The target is the PTS system IIB component, Gat family, from Enterocloster.

Target sequence: MKTVVITCASGIATSTLVVNKVKKLCDDNQIDCKIIQCSYQELAKFADSCDVIVSTLKMENTFNKPMYFAVSYITGINEAKLNEQLLEELRK

Starting nanobody, numbered sequentially along the chain: QLQLVESGGGLVQAGGSLRLSCTASGSADFMGWFRQGPGKEREFVAYIEWIVGITYYADSVKGRFTISRDNAKNTLYLQMNSLKSEDTAVYYCAARFLDVDRGAVWGKGTRVTVSS

Here is the predicted structure of the unmutated complex.
């Protein structure tokens, strides 16, 4: 089971979209994922116990975890590339 | 079959202002503006979470552009101030949905040309 932390600055609908995209990616590829949704302020509470961080918008990665940016899900442009990156990470 | 119709593009001098409109034939969870400049890929400009009105901007337009909406008219706006030649592009209205199986809907675009 892989733990994915999804973090955002604000915007419940924006983070929900990213959560829904990651859930579908995991389900479609038969990857058992636990998803934790948190604000940027809460990220430090969850980062040490996760396998991967997905931030809705670009931020500095000060954590010892892989971090990916979900801009492609938000814009709809080049989503396949982000999916490839996340799948590669989640299969490690 | 959601349809998006942009308007308000045109020729404007650097330092000037222009207001774009996009009328939607139905509802969406998100609406936003994107642009494609000559020889460039389409890039994000701004979007709004439709119900609550929370807004997001690309760094290149922060402080100069304002996205807004009128729920009653199902219309999205982009107020563009302090325009630069770099803002020359075709501007597209787009709609997105929480349903991941539903793809983005794009308008046909409206051209903005900023002359120096």

Every structure here is predicted, and every change in binding is computed from those structures rather than measured.

The first mutant combines R96I, L98A and A104K in the binder, and it is predicted to bind far more favorably than the starting design. Arg96 forms a salt bridge with target Glu79 and hydrogen bonds to the backbone of Tyr73 and Ile74, but it also sits near the positive charge of target Lys21. Ile96 gives up both the bonds and the repulsion, and only grazes target Leu17 and Ile74. Ala98 loses leucine's contact with target Ala13 while keeping Thr16, Leu17 and its own backbone hydrogen bond to Asn20. Lys104, unlike alanine, reaches target Thr75 and bonds to its backbone. Relief of repulsion and this new anchor may both contribute. The mutant becomes the incumbent, the design on which further mutations are made.

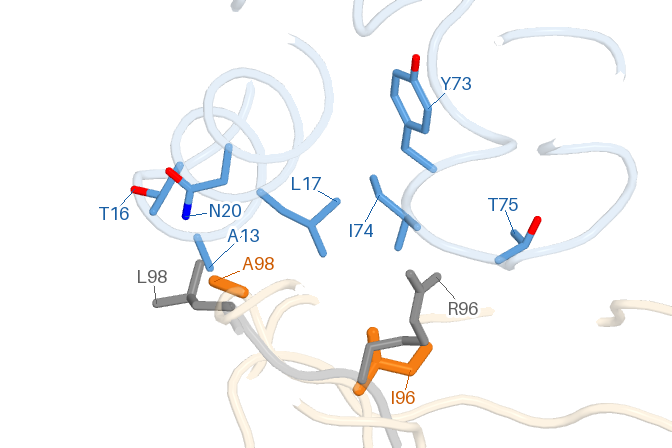
L98A and R96I near target Leu17, Asn20 and Ile74, with old side chains in gray, new ones in orange and target residues in blue. Dashes in these pictures mark polar contacts in a single prediction; the discussion ignores those that don't recur across predictions.

The I54Y, V100H mutant is predicted to perform worse than the incumbent. Tyr54 retains isoleucine's contact with target Ser10 and adds Leu57. His100 still meets target Lys21 and Lys24 but leaves Asn20, which also loses its hydrogen bond to the backbone of binder Ala98. The loosening around Asn20 may outweigh the added contact, and neither mutation is kept.

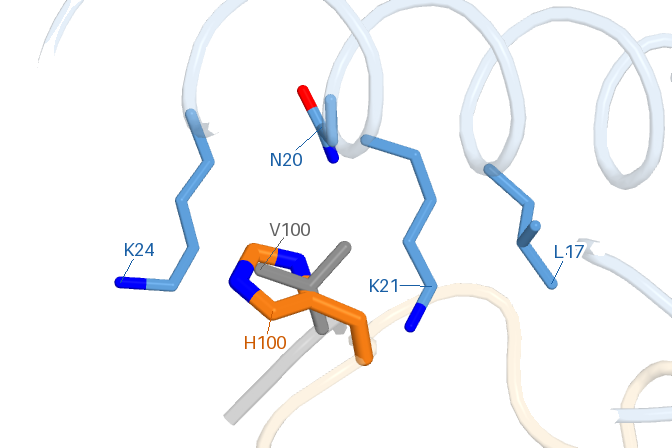
V100H beside target Asn20, Lys21 and Lys24.

With E49D and I96L, modelled binding is far weaker than in the incumbent. No reliable pose emerges, so only the old contacts offer an explanation. Binder Glu49 hydrogen-bonds to target Thr14 and the backbone of Ile12 and Ala13, at the start of a helix, where exposed amide groups typically welcome a carboxylate. Aspartate has the same charge but may be too short to reach, although Leu96 could share the blame.

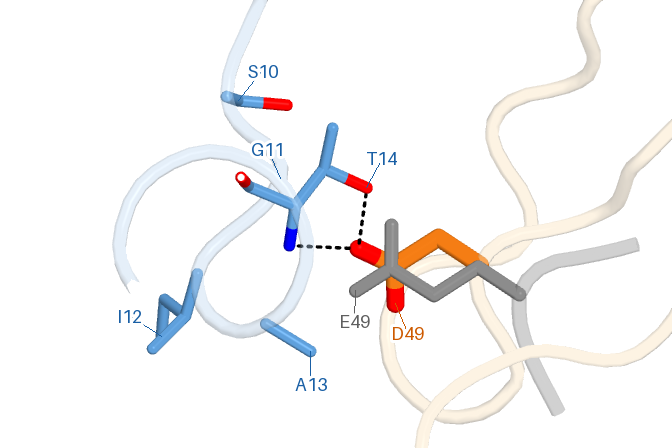
E49D beside the target segment from Ser10 to Thr14.

The F30G, E49A, I96V mutant is computed to bind far less favorably than the incumbent, and its position on the target is uncertain. Each mutation shrinks a side chain. Glycine removes the ring that covers target Ala13, Thr14, Leu17 and Ile74, while alanine removes the carboxylate at the helix end, so packing and polar recognition probably suffer together.

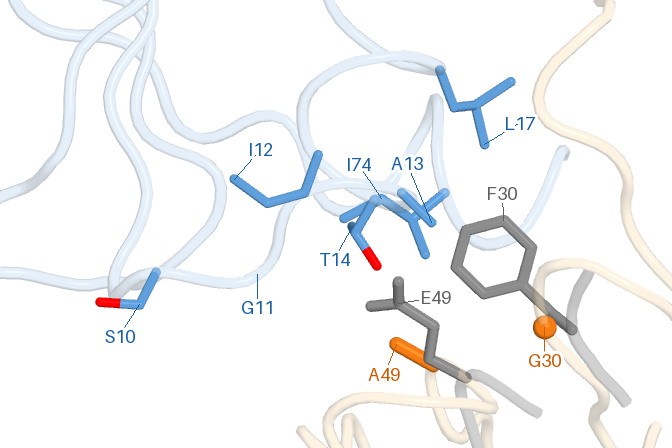
E49A and F30G near target Ala13, Thr14, Leu17 and Ile74.

Pairing F30Y with I96D gives a far worse computed performance than the incumbent's. The binder adopts a different pose, in which both residues leave target Leu17 and Ile74 and lie against Ile12. Tyr30 hydrogen-bonds to target Glu42, and Asp96 to target Gln37. A charge is plausibly unwelcome on the original nonpolar patch, and the new bonds do not appear to compensate.

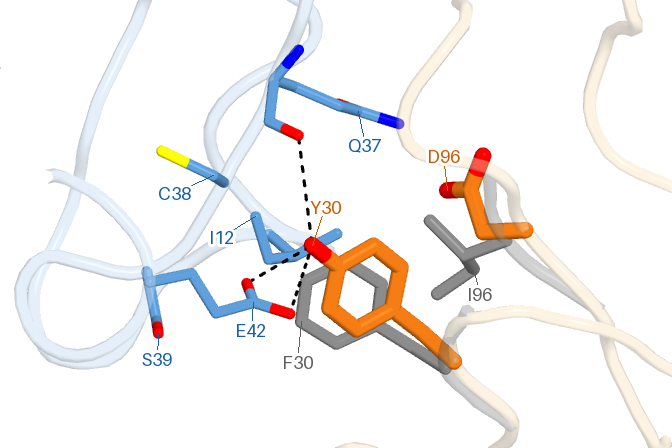
F30Y and I96D near target Ile12, Gln37 and Glu42, with the old binder laid onto the new pose.

In the F30I, Y47W mutant, predicted binding is stronger than in the incumbent. Ile30 keeps target Ala13 and Thr14 but surrenders phenylalanine's contacts with Leu17 and Ile74. Trp47 retains tyrosine's contacts with target Val71, Ile74 and Thr75 and extends to Thr14 and Leu57. The broad indole appears to bridge these separate stretches of the target, perhaps helped by the smaller residue at position 30. Both mutations pass into the new incumbent.

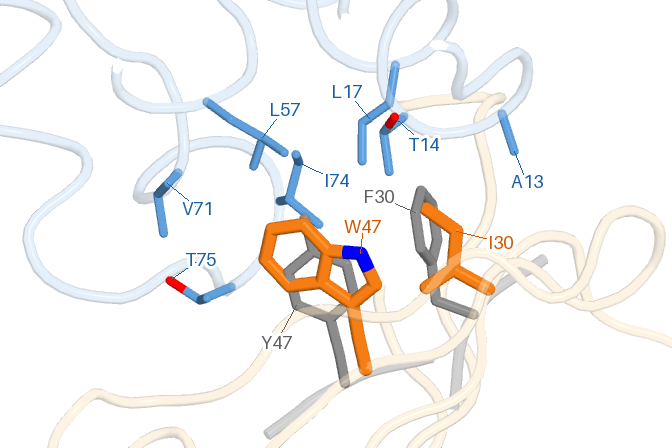
Y47W and F30I among target Ala13, Thr14, Leu57, Val71, Ile74 and Thr75.

The I96L, V100I mutant is predicted to bind less favorably than the incumbent. Leu96 rests against target Leu17 and Ile74, which isoleucine only brushes, and Ile100 adds target Lys24 to valine's Asn20 and Lys21. Meanwhile, binder Lys104 loses its packing against target Thr75. That loss may matter, but the contacts do not clearly explain the decline.

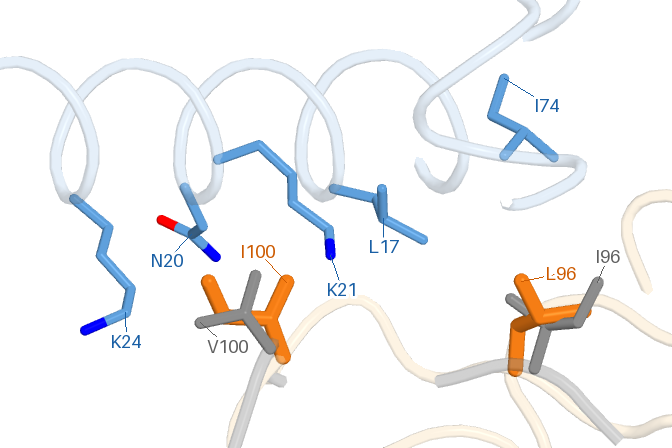
V100I and I96L near target Leu17, Asn20, Lys21, Lys24 and Ile74.

With W47Y and K104A, the binder is predicted to fare far worse than the incumbent. Both mutations restore starting residues. Tyr47 touches target Thr14 and Ile74 but misses Leu57, Val71 and Thr75, and Ala104 lacks lysine's packing and hydrogen bond at Thr75. The result supports the value of Trp47 and Lys104 as a pair, without separating their shares.

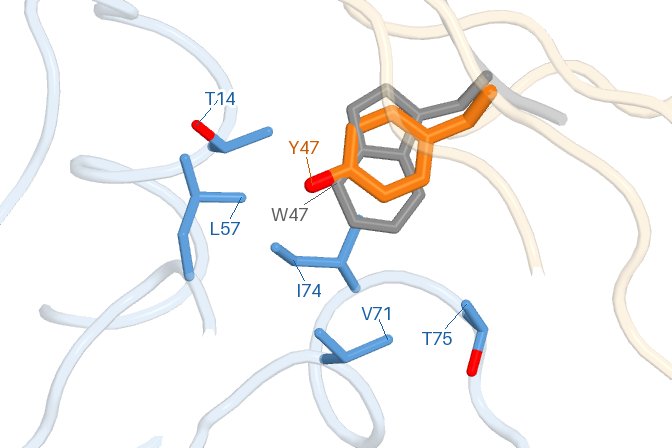
W47Y facing target Thr14, Leu57, Val71, Ile74 and Thr75.

The computed association of the D29R, I30L mutant is far weaker than the incumbent's, and no dependable pose is found. Binder Asp29 only skims target Ala13, while Ile30 sits against Ala13 and Thr14. A positive charge near the start of the helix could be unfavorable, as could the altered branching at position 30.

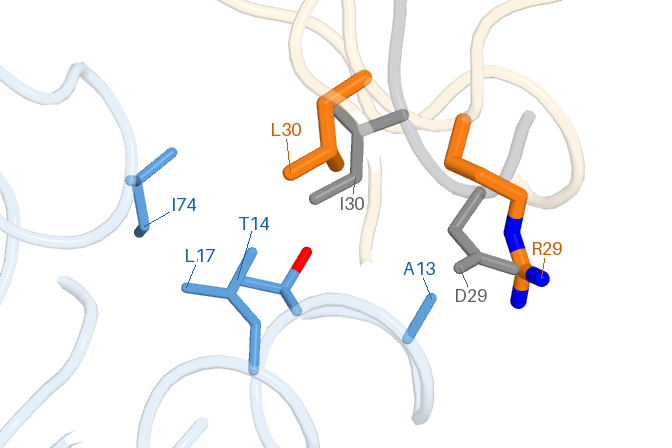
I30L and D29R near target Ala13, Thr14, Leu17 and Ile74.

The D29S, F97E mutant is expected to bind far less favorably than the incumbent, with no settled placement. Binder Asp29 and Phe97 make only marginal contact with target Ala13 and Leu17, respectively, which does not explain so large a loss. They may instead help shape the binder's own loops.

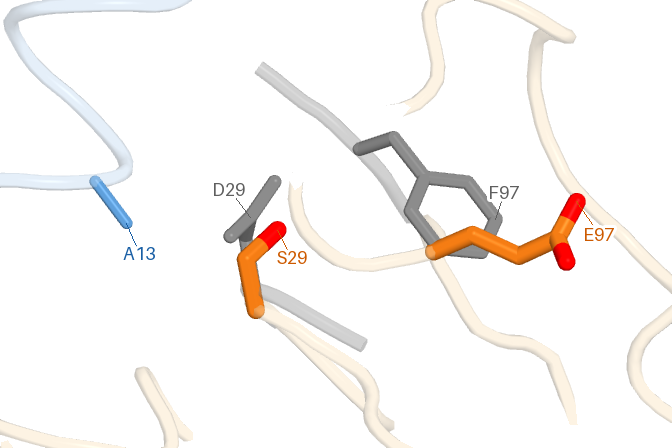
D29S and F97E with target Ala13, the mutant laid onto the earlier design's pose.

The W47M, Y56E, A98G mutant performs far worse than the incumbent in the model and cannot be placed with confidence. Methionine lacks the flat face of Trp47, glutamate brings charge to where Tyr56 meets target Leu57 and Val71, and glycine removes the methyl group beside target Thr16 and Leu17. Any of these could erode the nonpolar fit.

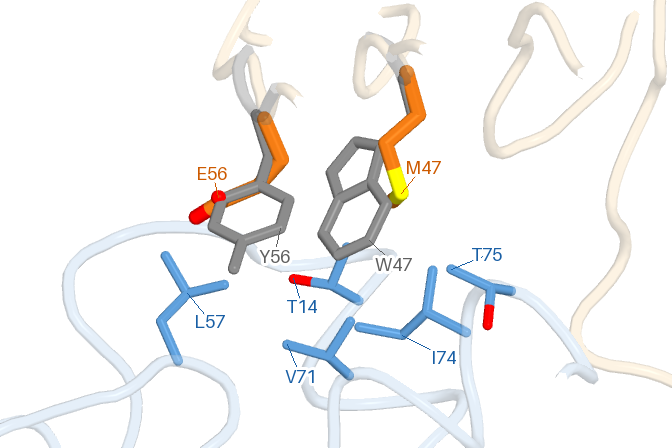
W47M and Y56E near target Leu57, Val71 and Ile74, the mutant laid onto the earlier design's pose.

With E49A, I96V and V100I, the predicted grip on the target is far weaker than the incumbent's. Ala49 only grazes target Ser10 and Thr14, and glutamate's hydrogen bonds are gone. Binder Trp47 also loses target Val71 and Thr75. Val96 remains as peripheral as isoleucine, and Ile100 again adds target Lys24. Loss of the anchor at the helix end is the likeliest cause, though it is not tested alone.

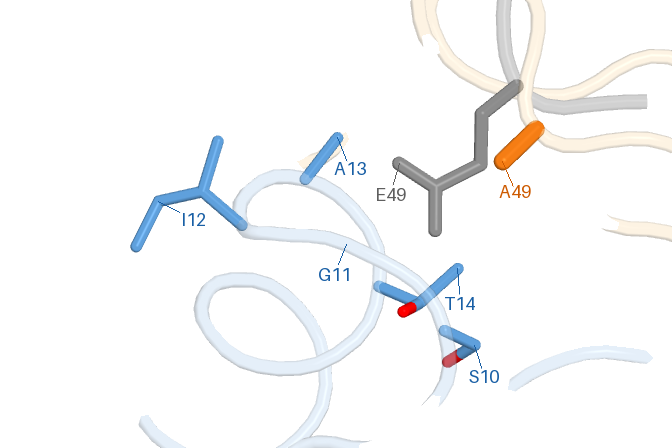
E49A beside target Ser10, Gly11, Ile12, Ala13 and Thr14.

The E49M, I54Y mutant is predicted to bind far less favorably than the incumbent and has no well-defined pose. Methionine approximates glutamate's length but cannot reproduce its hydrogen bonds, suggesting that reach alone is insufficient. Replacing Ile54 with a bulkier ring beside target Ser10 may add to the cost.

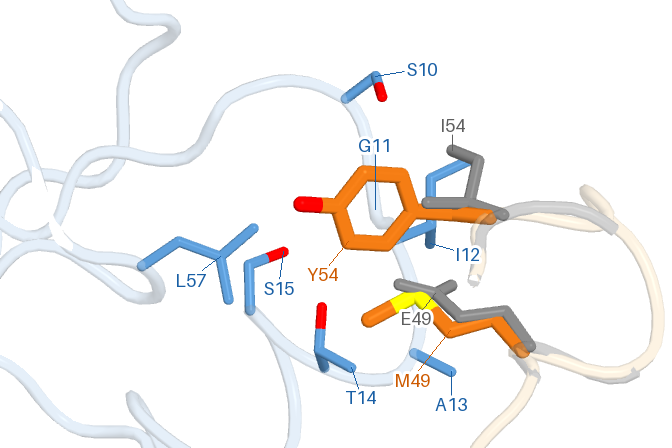
E49M and I54Y near target Ser10 to Ser15 and Leu57, the mutant laid onto the earlier design's pose.

The I30T, Y56I mutant is expected to perform far worse than the incumbent, and its contacts cannot be assigned reliably. Threonine preserves the branching of Ile30 but offers target Ala13 and Thr14 a smaller, more polar surface. Isoleucine at position 56 is hydrophobic, yet may not span target Leu57 and Val71 as the tyrosine ring does.

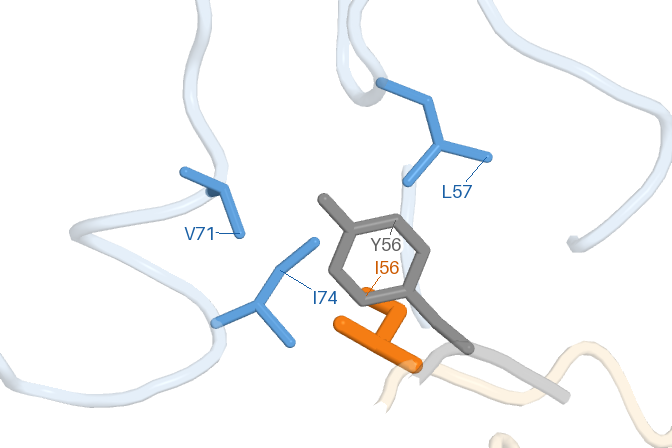
Y56I near target Leu57, Val71 and Ile74.

In the W47Y, E49H, K104R mutant, modelled binding is far weaker than in the incumbent. Tyr47 retains only target Ile74, and His49 touches target Thr14 without any of glutamate's hydrogen bonds. Arg104 keeps lysine's hold on target Thr75 and adds bonds to the backbone of Tyr73 and Ile74, but these apparently cannot repay the losses at positions 47 and 49.

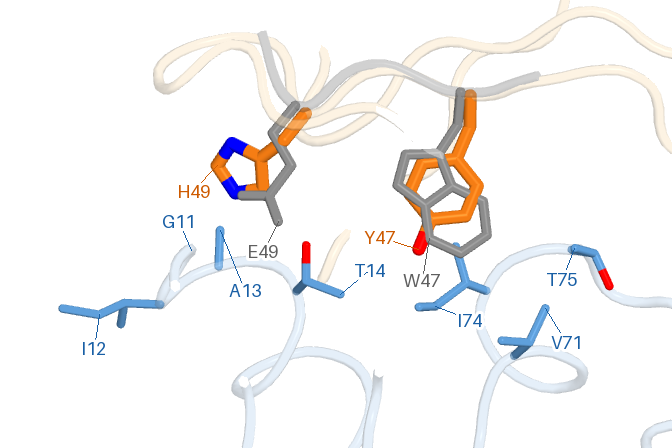
E49H and W47Y near target Ile12, Ala13, Thr14, Val71, Ile74 and Thr75.

Carrying I30V and F97K, the binder is computed to associate far less favorably than the incumbent, and no trustworthy pose results. Valine trims the side chain that meets target Ala13 and Thr14, while lysine puts a charge in place of a ring at the edge of target Leu17. Either change could be responsible.

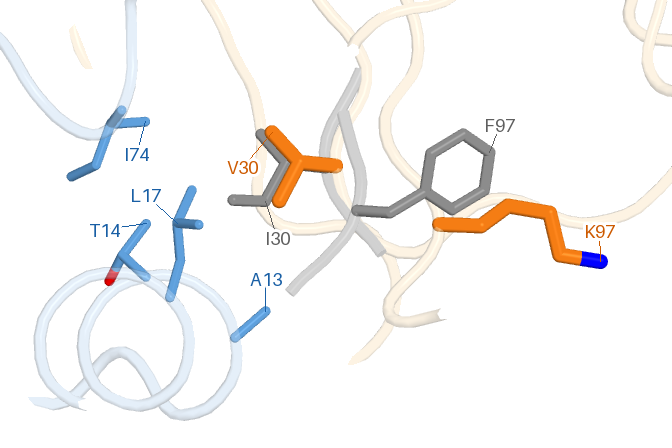
I30V and F97K near target Ala13, Thr14 and Leu17, the mutant laid onto the earlier design's pose.

The D29Y, E49R, Y56F mutant is predicted to do far worse than the incumbent, with its binding geometry unresolved. Arginine replaces the hydrogen-bond acceptor at position 49 with a bulky, positive donor, a probable mismatch for the backbone amides of target Ile12 and Ala13. The effects of enlarging binder Asp29 and removing the hydroxyl of Tyr56 cannot be separated from this.

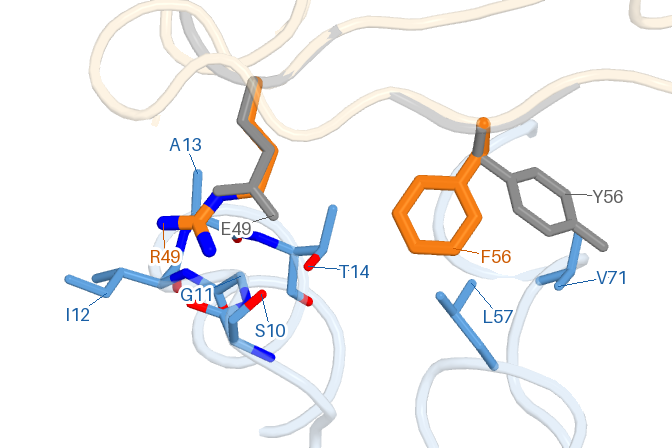
E49R and Y56F near target Ser10 to Thr14, Leu57 and Val71, the mutant laid onto the earlier design's pose.

With F97Y and D99G, computed binding is weaker than in the incumbent. Either ring at position 97 only brushes target Leu17, and neither residue at position 99 makes lasting contact with the target. The contacts leave the decline unexplained, although glycine might make the loop more flexible.

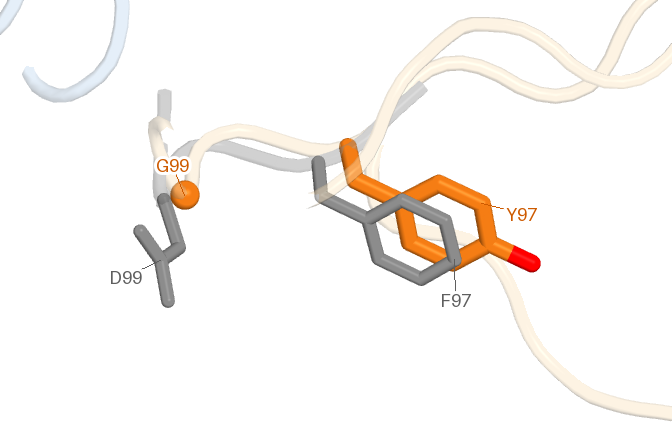
F97Y and D99G, with no target residue close enough to be drawn.

The best design overall is the incumbent carrying F30I, Y47W, R96I, L98A and A104K. Its interface is modelled with confidence, and it is predicted to bind far more favorably than the starting nanobody.

Final sequence: QLQLVESGGGLVQAGGSLRLSCTASGSADIMGWFRQGPGKEREFVAWIEWIVGITYYADSVKGRFTISRDNAKNTLYLQMNSLKSEDTAVYYCAAIFADVDRGKVWGKGTRVTVSS

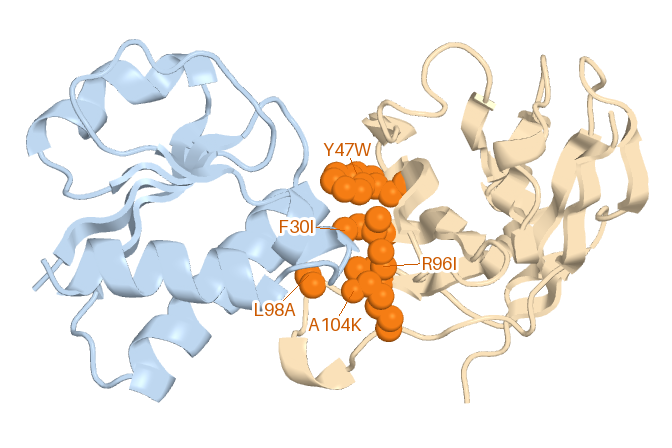
The whole final complex, with the target in pale blue, the binder in pale orange and side chains that differ from the start as orange spheres.

The predictions favor a binder that combines a precise polar anchor with broad nonpolar contact. The anchor is glutamate at position 49, bonded to the start of the target helix at Ile12, Ala13 and Thr14. Every mutant that replaces it fares far worse, although each also carries other mutations. Beside it, the favored binder residues are tryptophan at 47, spanning target Thr14, Leu57, Val71, Ile74 and Thr75; tyrosine at 56, over target Leu57 and Val71; and isoleucine at 30, against target Ala13 and Thr14. Binder Lys104 holds target Thr75, which also meets the unvaried Phe34 and Phe44 of the binder.

Along the target helix from Thr16 to Lys21, the predictions favor modest aliphatic side chains: isoleucine at 96, alanine at 98 and valine at 100. They also favor keeping binder Asp29, Ile54 and Phe97, despite their limited contacts. They disfavor designs that shorten, neutralize or reverse the charged anchor, shrink the aromatic surface at 47, or put charge against the nonpolar patches. Extra bulk at the rim can add contacts without improving predicted binding.